Designing a nanobody against a GYD domain protein

A threonine on a helix, with alanine, tyrosine and leucine nearby and glutamates toward either end, marks the middle of this binding site. The target is a GYD domain protein from the Terrabacteria group, and the binder is a nanobody. All structures and outcomes here are computed estimates, and none has been measured.

Target sequence: MAKFLYHGRYTQAGFQGVVKEGFGAREAYIRTLAESVGGKVEAFYWAYGQDDVIVLVDAEPSAAAAISLSVNQSGSVQLSTTALLTAAEMDEARTRLPDYRAPGA

Starting nanobody: QVQLQESGGGLVQAGGSLRLSCAASGYTISSYYMGWYRQAPGKEREFVAAIFPDGSTIYADSVKGRFTISRDNAKNTVYLQMNSLKPEDTAVYYCAAHEATYSTSYEYWGQGTQVTVSS

Folding the sequences together gives this model.
């Protein structure tokens, strides 16, 4: 299990569909979709900004990719996905820093 | 007040079929999200299938192509047709319901029905 941040922007037609269906109904559908691939929605919010919806999901990486692939193929919403790390995971990473040469250095 | 009652569980040989029923009382289910979950001994409860008011369905990967969820609004009943059953399908199966206009979680659960698939 890993943690993923989804954020999406609906097309005009996609958002009209959400308004018609209801925001609660759309959220329930998305929570069930995550469950269908073994994932779990940790947080779900509608947003008034650059994105229209923000969802935090616990899932196996392939399951998270499956959600992104299925949703993006629909054409109703453009969904971006960011894999997240905990502080503990980042502390592990900082013990393993390789030597890095910047380009042209 | 919504009450859900599962039935149709039992013992079946691998490769066989069973049909589970979930009868609702208290009001009509046509406006509810209806779902099936299952729990095997020592495991977490897991999603199996759902049917939405508009008739759309969602299935867990492990049951796609083998299980079918359906609803009969006149009988106020949801069904789970389970074909090509495998020993790993052995579990207690629960029916759940959530109001279509409400978003966060299933509010109503049945008592469960045992399905046992022998090899």
């Amino acid at each position: 299990m890993a943690k993923f941040l989804y954020h999406g922007r609906y097309t005009q037609a996609g958002f009209q569909g959400v308004v018609k269906e209801g925001f609660g109904a759309r959220e329930a559908y998305i929570r069930t979709l995550a469950e269908s691939v073994g994932g779990k929605v940790e947080a779900f919010y509608w947003a008034y900004g650059q994105d229209d919806v923000i969802v935090l999901v616990d899932a196996e990486p392939s399951a998270a990719a499956a959600i992104s692939l299925s949703v993006n193929q629909s054409g109703s919403v453009q969904l971006s996905t960011t894999a997240l790390l905990t502080a503990a995971e980042m502390d592990e990473a900082r013990t393993r820093l390789p030597d890095y040469r910047a380009p042209g250095a | 007040q919504v009450q859900l009652q599962e039935s149709g569980g039992g013992l079946v040989q691998a490769g066989g079929s069973l049909r589970l029923s979930c009868a609702a009382s208290g009001y009509t289910i046509s406006s509810y999200y209806m779902g099936w979950y299952r729990q095997a001994p020592g495991k977490e409860r897991e999603f199996v299938a759902a049917i939405f008011p508009d008739g759309s369905t969602i299935y867990a990967d492990s049951v796609k192509g083998r299980f079918t969820i359906s609803r009969d609004n006149a009988k106020n009943t949801v069904y789970l047709q389970m074909n090509s059953l495998k020993p790993e399908d052995t579990a207690v199966y629960y029916c759940a319901a959530h109001e279509a206009t409400y978003s966060t979680s299933y509010e109503y659960w049945g008592q469960g029905t045992q399905v046992t698939v022998s090899s």

Numbering is sequential along each chain, following no antibody scheme. At the start, the binder's Phe47, Phe52 and Ile58 gather around that threonine, target Thr32, while binder Tyr37 hydrogen-bonds to target Glu35. Each candidate is made from the best design so far, the working design, and compared with it.

1. What does T28S do in CDR1? The change is predicted to be neutral. Neither threonine nor serine keeps steady contact with the target, so the lost methyl group probably matters little. The working design stays as it is.

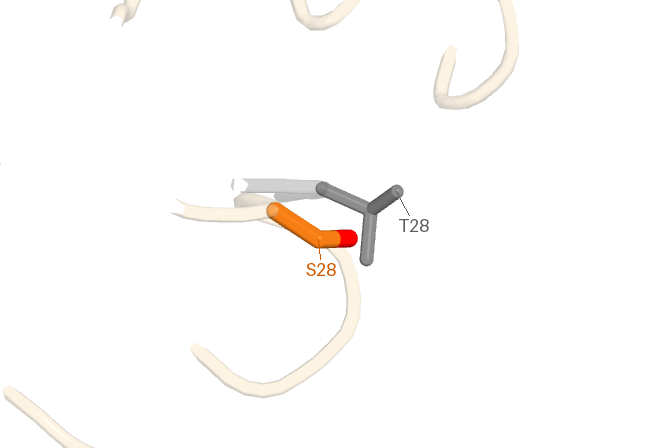
T28S, with the old side chain gray and the new one orange; target residues, blue in other close-ups, are too distant to draw. The close-ups each come from a single predicted structure, whose polar contacts are dashed; only those that persist from model to model count as bonds in the text.

2. How does S103P fare in CDR3? It ranks about the same and is not kept. Binder Ser103 only grazes target Glu27 and Arg31, and the more rigid proline still brushes Glu27, suggesting there is little here to disturb.

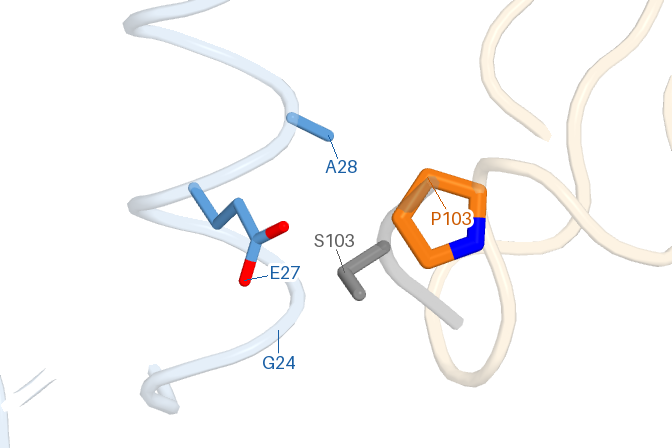
S103P beside target Gly24, Glu27 and Ala28.

3. What about a positive charge there, with S103R? The score is essentially unchanged, and serine stays. Arginine could in principle pair with target Glu27, but in the model it merely skims that residue and forms no salt bridge.

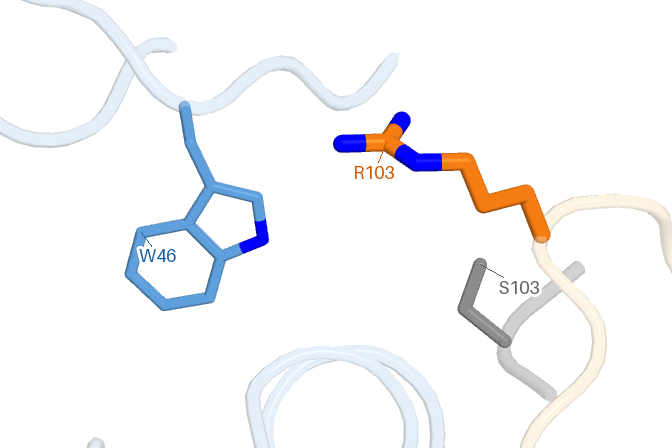
S103R with target Trp46, the old binder overlaid on the new pose.

4. What happens when I58Y in CDR2 accompanies T104P in CDR3? The candidate ranks far worse and is dropped. Binder Ile58 rests against target Tyr29, Thr32 and Leu33, while binder Thr104 lightly touches Glu27 and Arg31. The variant cannot be placed reliably. Tyrosine may crowd the helix, or proline may distort its loop.

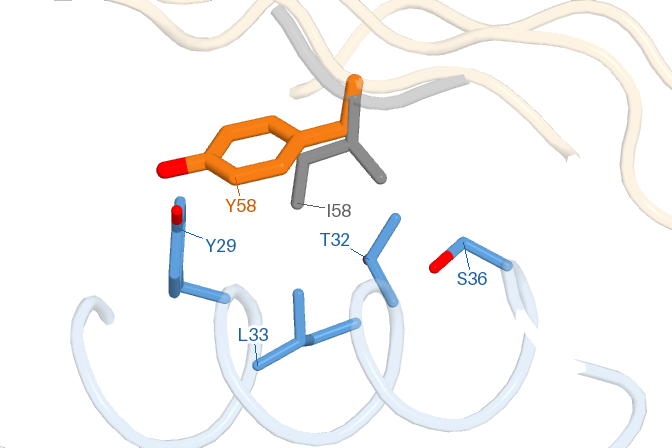
I58Y overlaid on the earlier pose, with target Tyr29, Thr32, Leu33 and Ser36.

5. How does CDR2 respond to A50Y? The change is predicted to destabilize the complex greatly, so alanine stays. Binder Ala50 just reaches target Thr32, and with tyrosine no dependable binding arrangement emerges. There is probably too little room for a large ring.

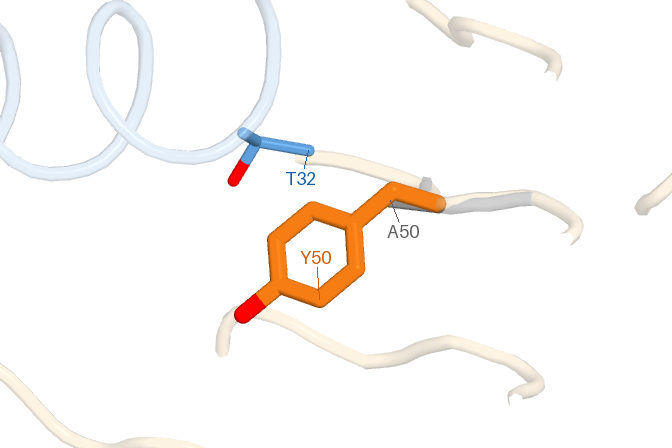
A50Y overlaid on the earlier pose, with target Thr32.

6. What comes of I58N with S103E? The pair is far inferior by the score and is discarded. The model finds no convincing placement. Polar asparagine may forfeit isoleucine's hydrophobic contact with target Tyr29 and Leu33, and glutamate may repel target Glu27, but their effects cannot be separated.

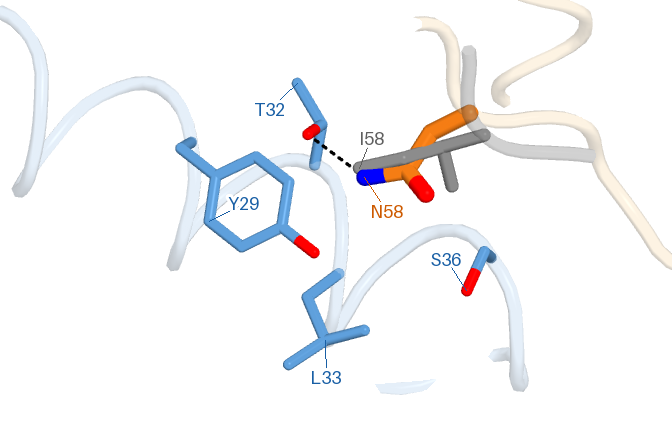
I58N with target Tyr29, Thr32, Leu33 and Ser36.

7. Where do F52M in CDR2 and Y106L in CDR3 lead? The modelled interaction gets weaker, and neither is kept. Binder Phe52 lies against target Tyr29 and Thr32, whereas methionine holds only Tyr29. Leucine also loses binder Tyr106's faint touch on Thr32, so either change could contribute.

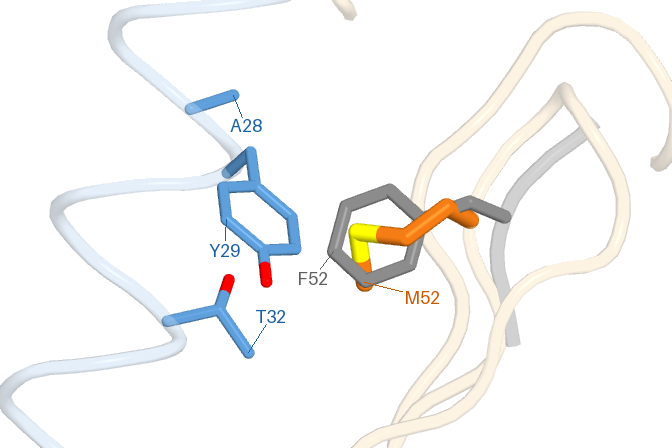
F52M with target Ala28, Tyr29 and Thr32.

8. What does F52H do alone? It is predicted to be strongly deleterious and is set aside. The nanobody no longer has a well-defined position on the target. Histidine is smaller and more polar than phenylalanine, and probably covers target Tyr29 and Thr32 poorly.

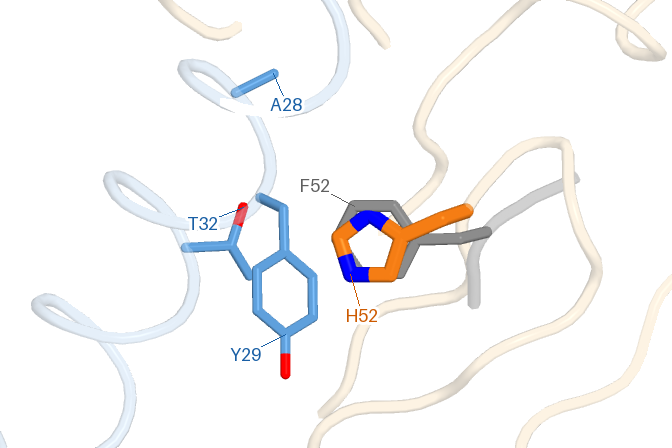
F52H with target Ala28, Tyr29 and Thr32.

9. How do T104Y and Y106T fare together in CDR3? The candidate ranks about level with the working design, which stands. The old residues' glancing contacts with target Glu27, Arg31 and Thr32 disappear, as does binder Tyr33's hydrogen bond to the backbone of target Ala25. These contacts appear dispensable here.

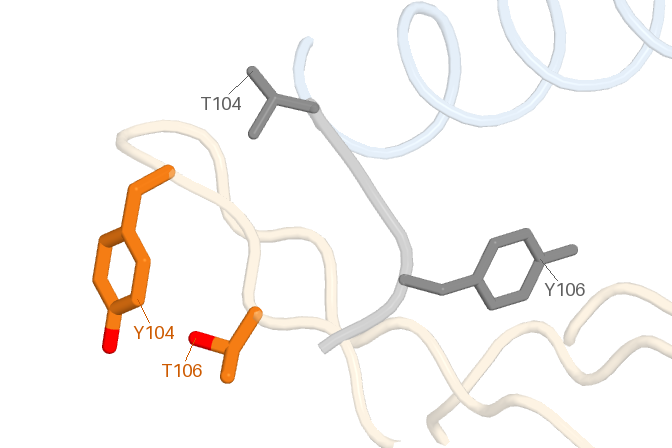
T104Y and Y106T, the old binder overlaid on the new pose, with no target residue near enough to draw.

10. What follows from Y33E in CDR1 with E107R in CDR3? The pair is predicted to stabilize the complex, and both enter the working design. Binder Tyr33 contacts target Ala25 and Ala28, while its replacement, Glu33, touches and hydrogen-bonds to Thr32. Binder Glu107 has no steady partner, but Arg107 forms a salt bridge with target Glu35. Binder His98 also settles against target Ala28. The new polar pairings plausibly help, though neither change can claim the credit alone.

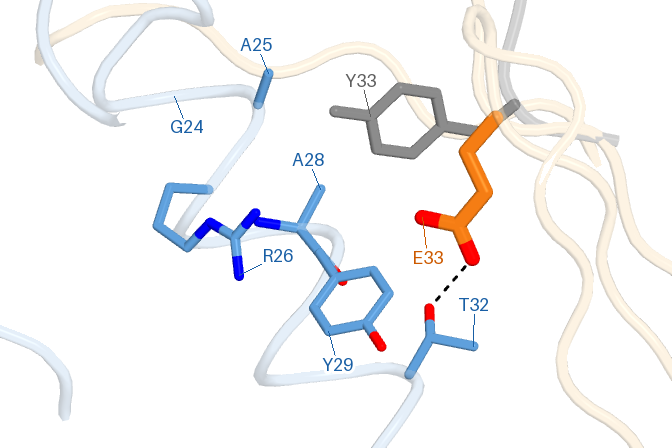
Y33E with target residues including Ala25, Ala28, Tyr29 and Thr32.

11. What is the effect of F52Y with S105I in CDR3? The candidate ranks far worse and is not carried forward. Its placement is too uncertain to assign contacts. The added hydroxyl may fit badly where phenylalanine meets the helix, although replacing binder Ser105, which grazes target Arg31, could also matter.

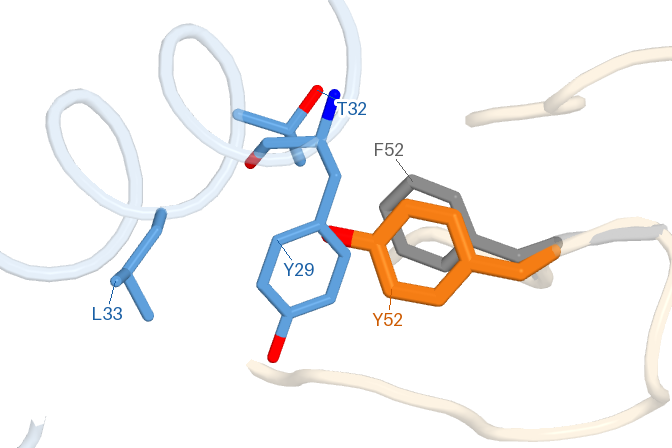
F52Y overlaid on the earlier pose, with target Tyr29, Thr32 and Leu33.

12. How does H98R in CDR3 compare? It is superior by the score and joins the working design. Arginine keeps histidine's contact with target Ala28 and adds hydrogen bonds to that residue's backbone and to target Thr32. Its longer reach and hydrogen-donating tip likely explain the gain.

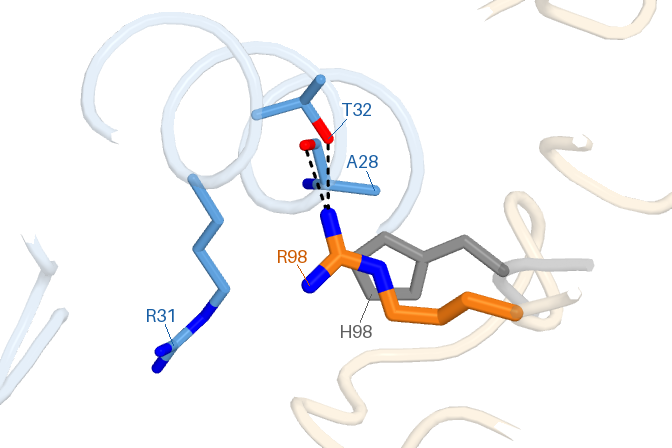
H98R with target Ala28, Arg31 and Thr32.

13. And A100L, in the same loop? The modelled interaction gets stronger, and leucine is kept. The main-chain hydrogen bond between binder position 100 and target Ala25 persists, and the larger side chain now leans on Ala25 too. This hydrophobic contact seems to outweigh the loss of binder Arg98's bond to the backbone of target Ala28.

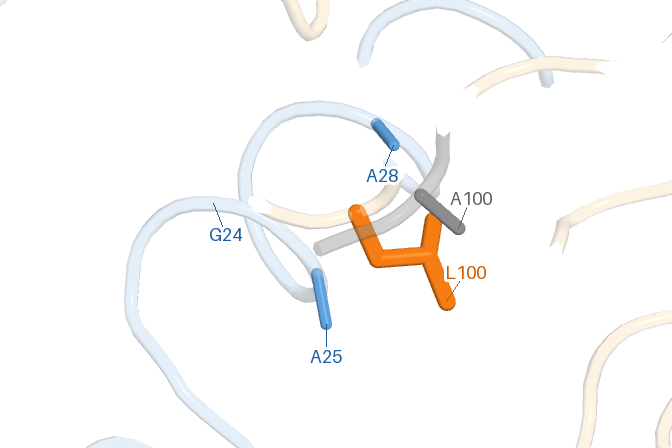
A100L with target Gly24, Ala25 and Ala28.

14. What happens with F52V? It is predicted to destabilize the complex severely and is dropped. Binder Phe52 now spans target Ala28, Tyr29 and Thr32, but valine scarcely reaches Tyr29. Binder Arg98 also loses its contact with target Arg31. The short branched side chain probably leaves a gap.

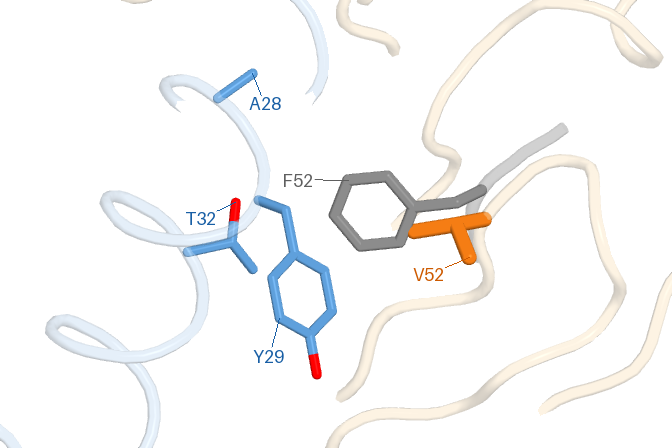
F52V with target Ala28, Tyr29 and Thr32.

15. How does F52M fare on its own? It ranks worse, so phenylalanine stays. Methionine retains target Ala28 and Tyr29 but misses Thr32, and binder Leu100 loses its backbone bond to target Ala25. A flexible hydrophobic chain seems only a partial substitute for the flat ring.

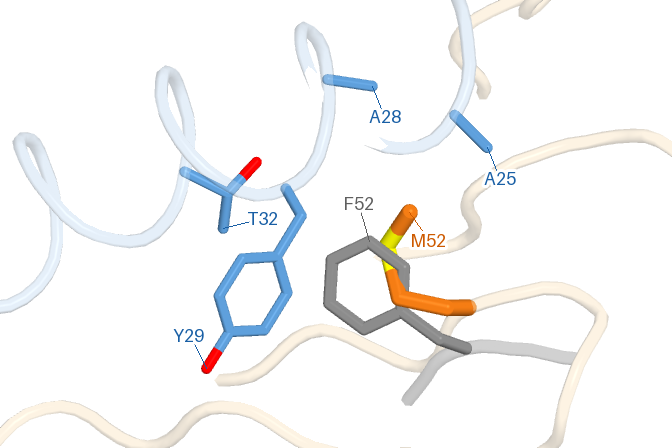
F52M with target Ala25, Ala28, Tyr29 and Thr32.

16. What about I58N with its CDR2 neighbour Y59Q? The pair is predicted to be highly deleterious and is discarded. Binder Ile58 covers target Tyr29, Thr32 and Leu33, while binder Tyr59 only brushes Ser36. Losing isoleucine is the likelier cause, but the variant yields no trustworthy arrangement and neither change is tested alone.

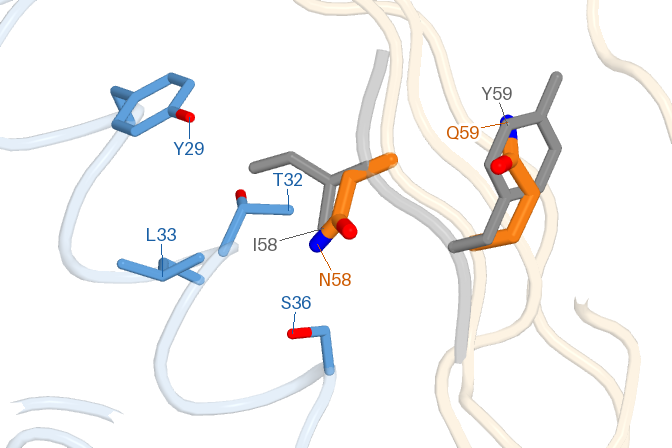
I58N and Y59Q overlaid on the earlier pose, with target Tyr29, Thr32, Leu33 and Ser36.

17. What does F52W do? It is far inferior by the score and is not kept. Tryptophan still meets target Tyr29 and Thr32 but loses Ala28, while binder Arg107 gains a hydrogen bond to Thr32. The bigger ring may fit awkwardly, though these contacts do not explain so large a drop.

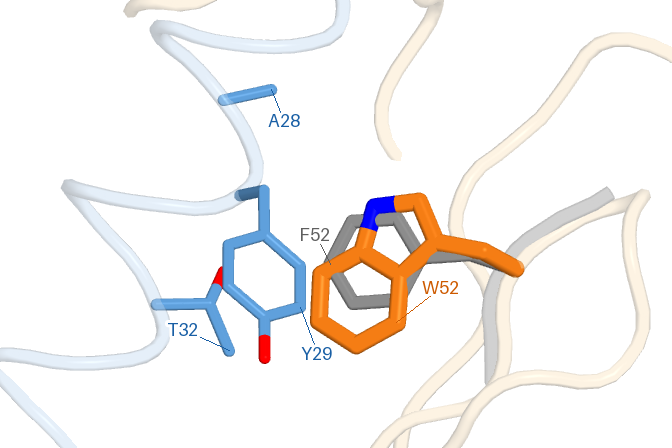
F52W with target Ala28, Tyr29 and Thr32.

The best design overall carries Y33E, H98R, A100L and E107R. It ranks far better than the start, and its interface is predicted with confidence.

Final nanobody: QVQLQESGGGLVQAGGSLRLSCAASGYTISSYEMGWYRQAPGKEREFVAAIFPDGSTIYADSVKGRFTISRDNAKNTVYLQMNSLKPEDTAVYYCAARELTYSTSYRYWGQGTQVTVSS

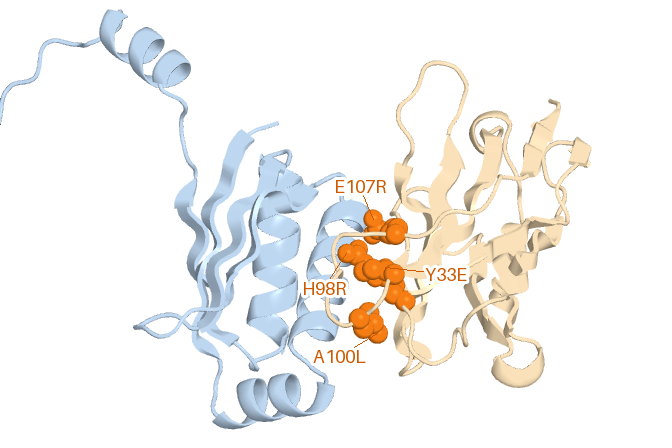
The whole final complex, with the target pale blue, the binder pale orange and side chains that differ from the start as orange spheres.

What does this target want from a binder? The predictions favor a hydrophobic core over the helix, with binder Phe52 against target Ala28, Tyr29 and Thr32, and binder Ile58 against Tyr29, Thr32 and Leu33. The binder's framework residues Phe47 and Tyr37, which no candidate varies, extend the interface to target Glu35.

Around that core, they favor a long hydrogen-bond donor, binder Arg98, reaching target Thr32, and a hydrophobic side chain, binder Leu100, on target Ala25. Binder Glu33 and Arg107 are favored as a pair, offering Thr32 a hydrogen-bond acceptor and Glu35 an opposite charge. Like charges remain close, binder Asp54 to target Glu21 and binder Arg98 to target Arg31, at unknown cost.

The predictions argue against replacing binder Phe52, even with another aromatic residue, and against a bulky ring at binder position 50. Binder Ile58 is probably best left alone too, though that evidence comes only from paired changes. Changes at binder positions 28, 103, 104 and 106, which have little or no target contact when tested, bring no predicted benefit.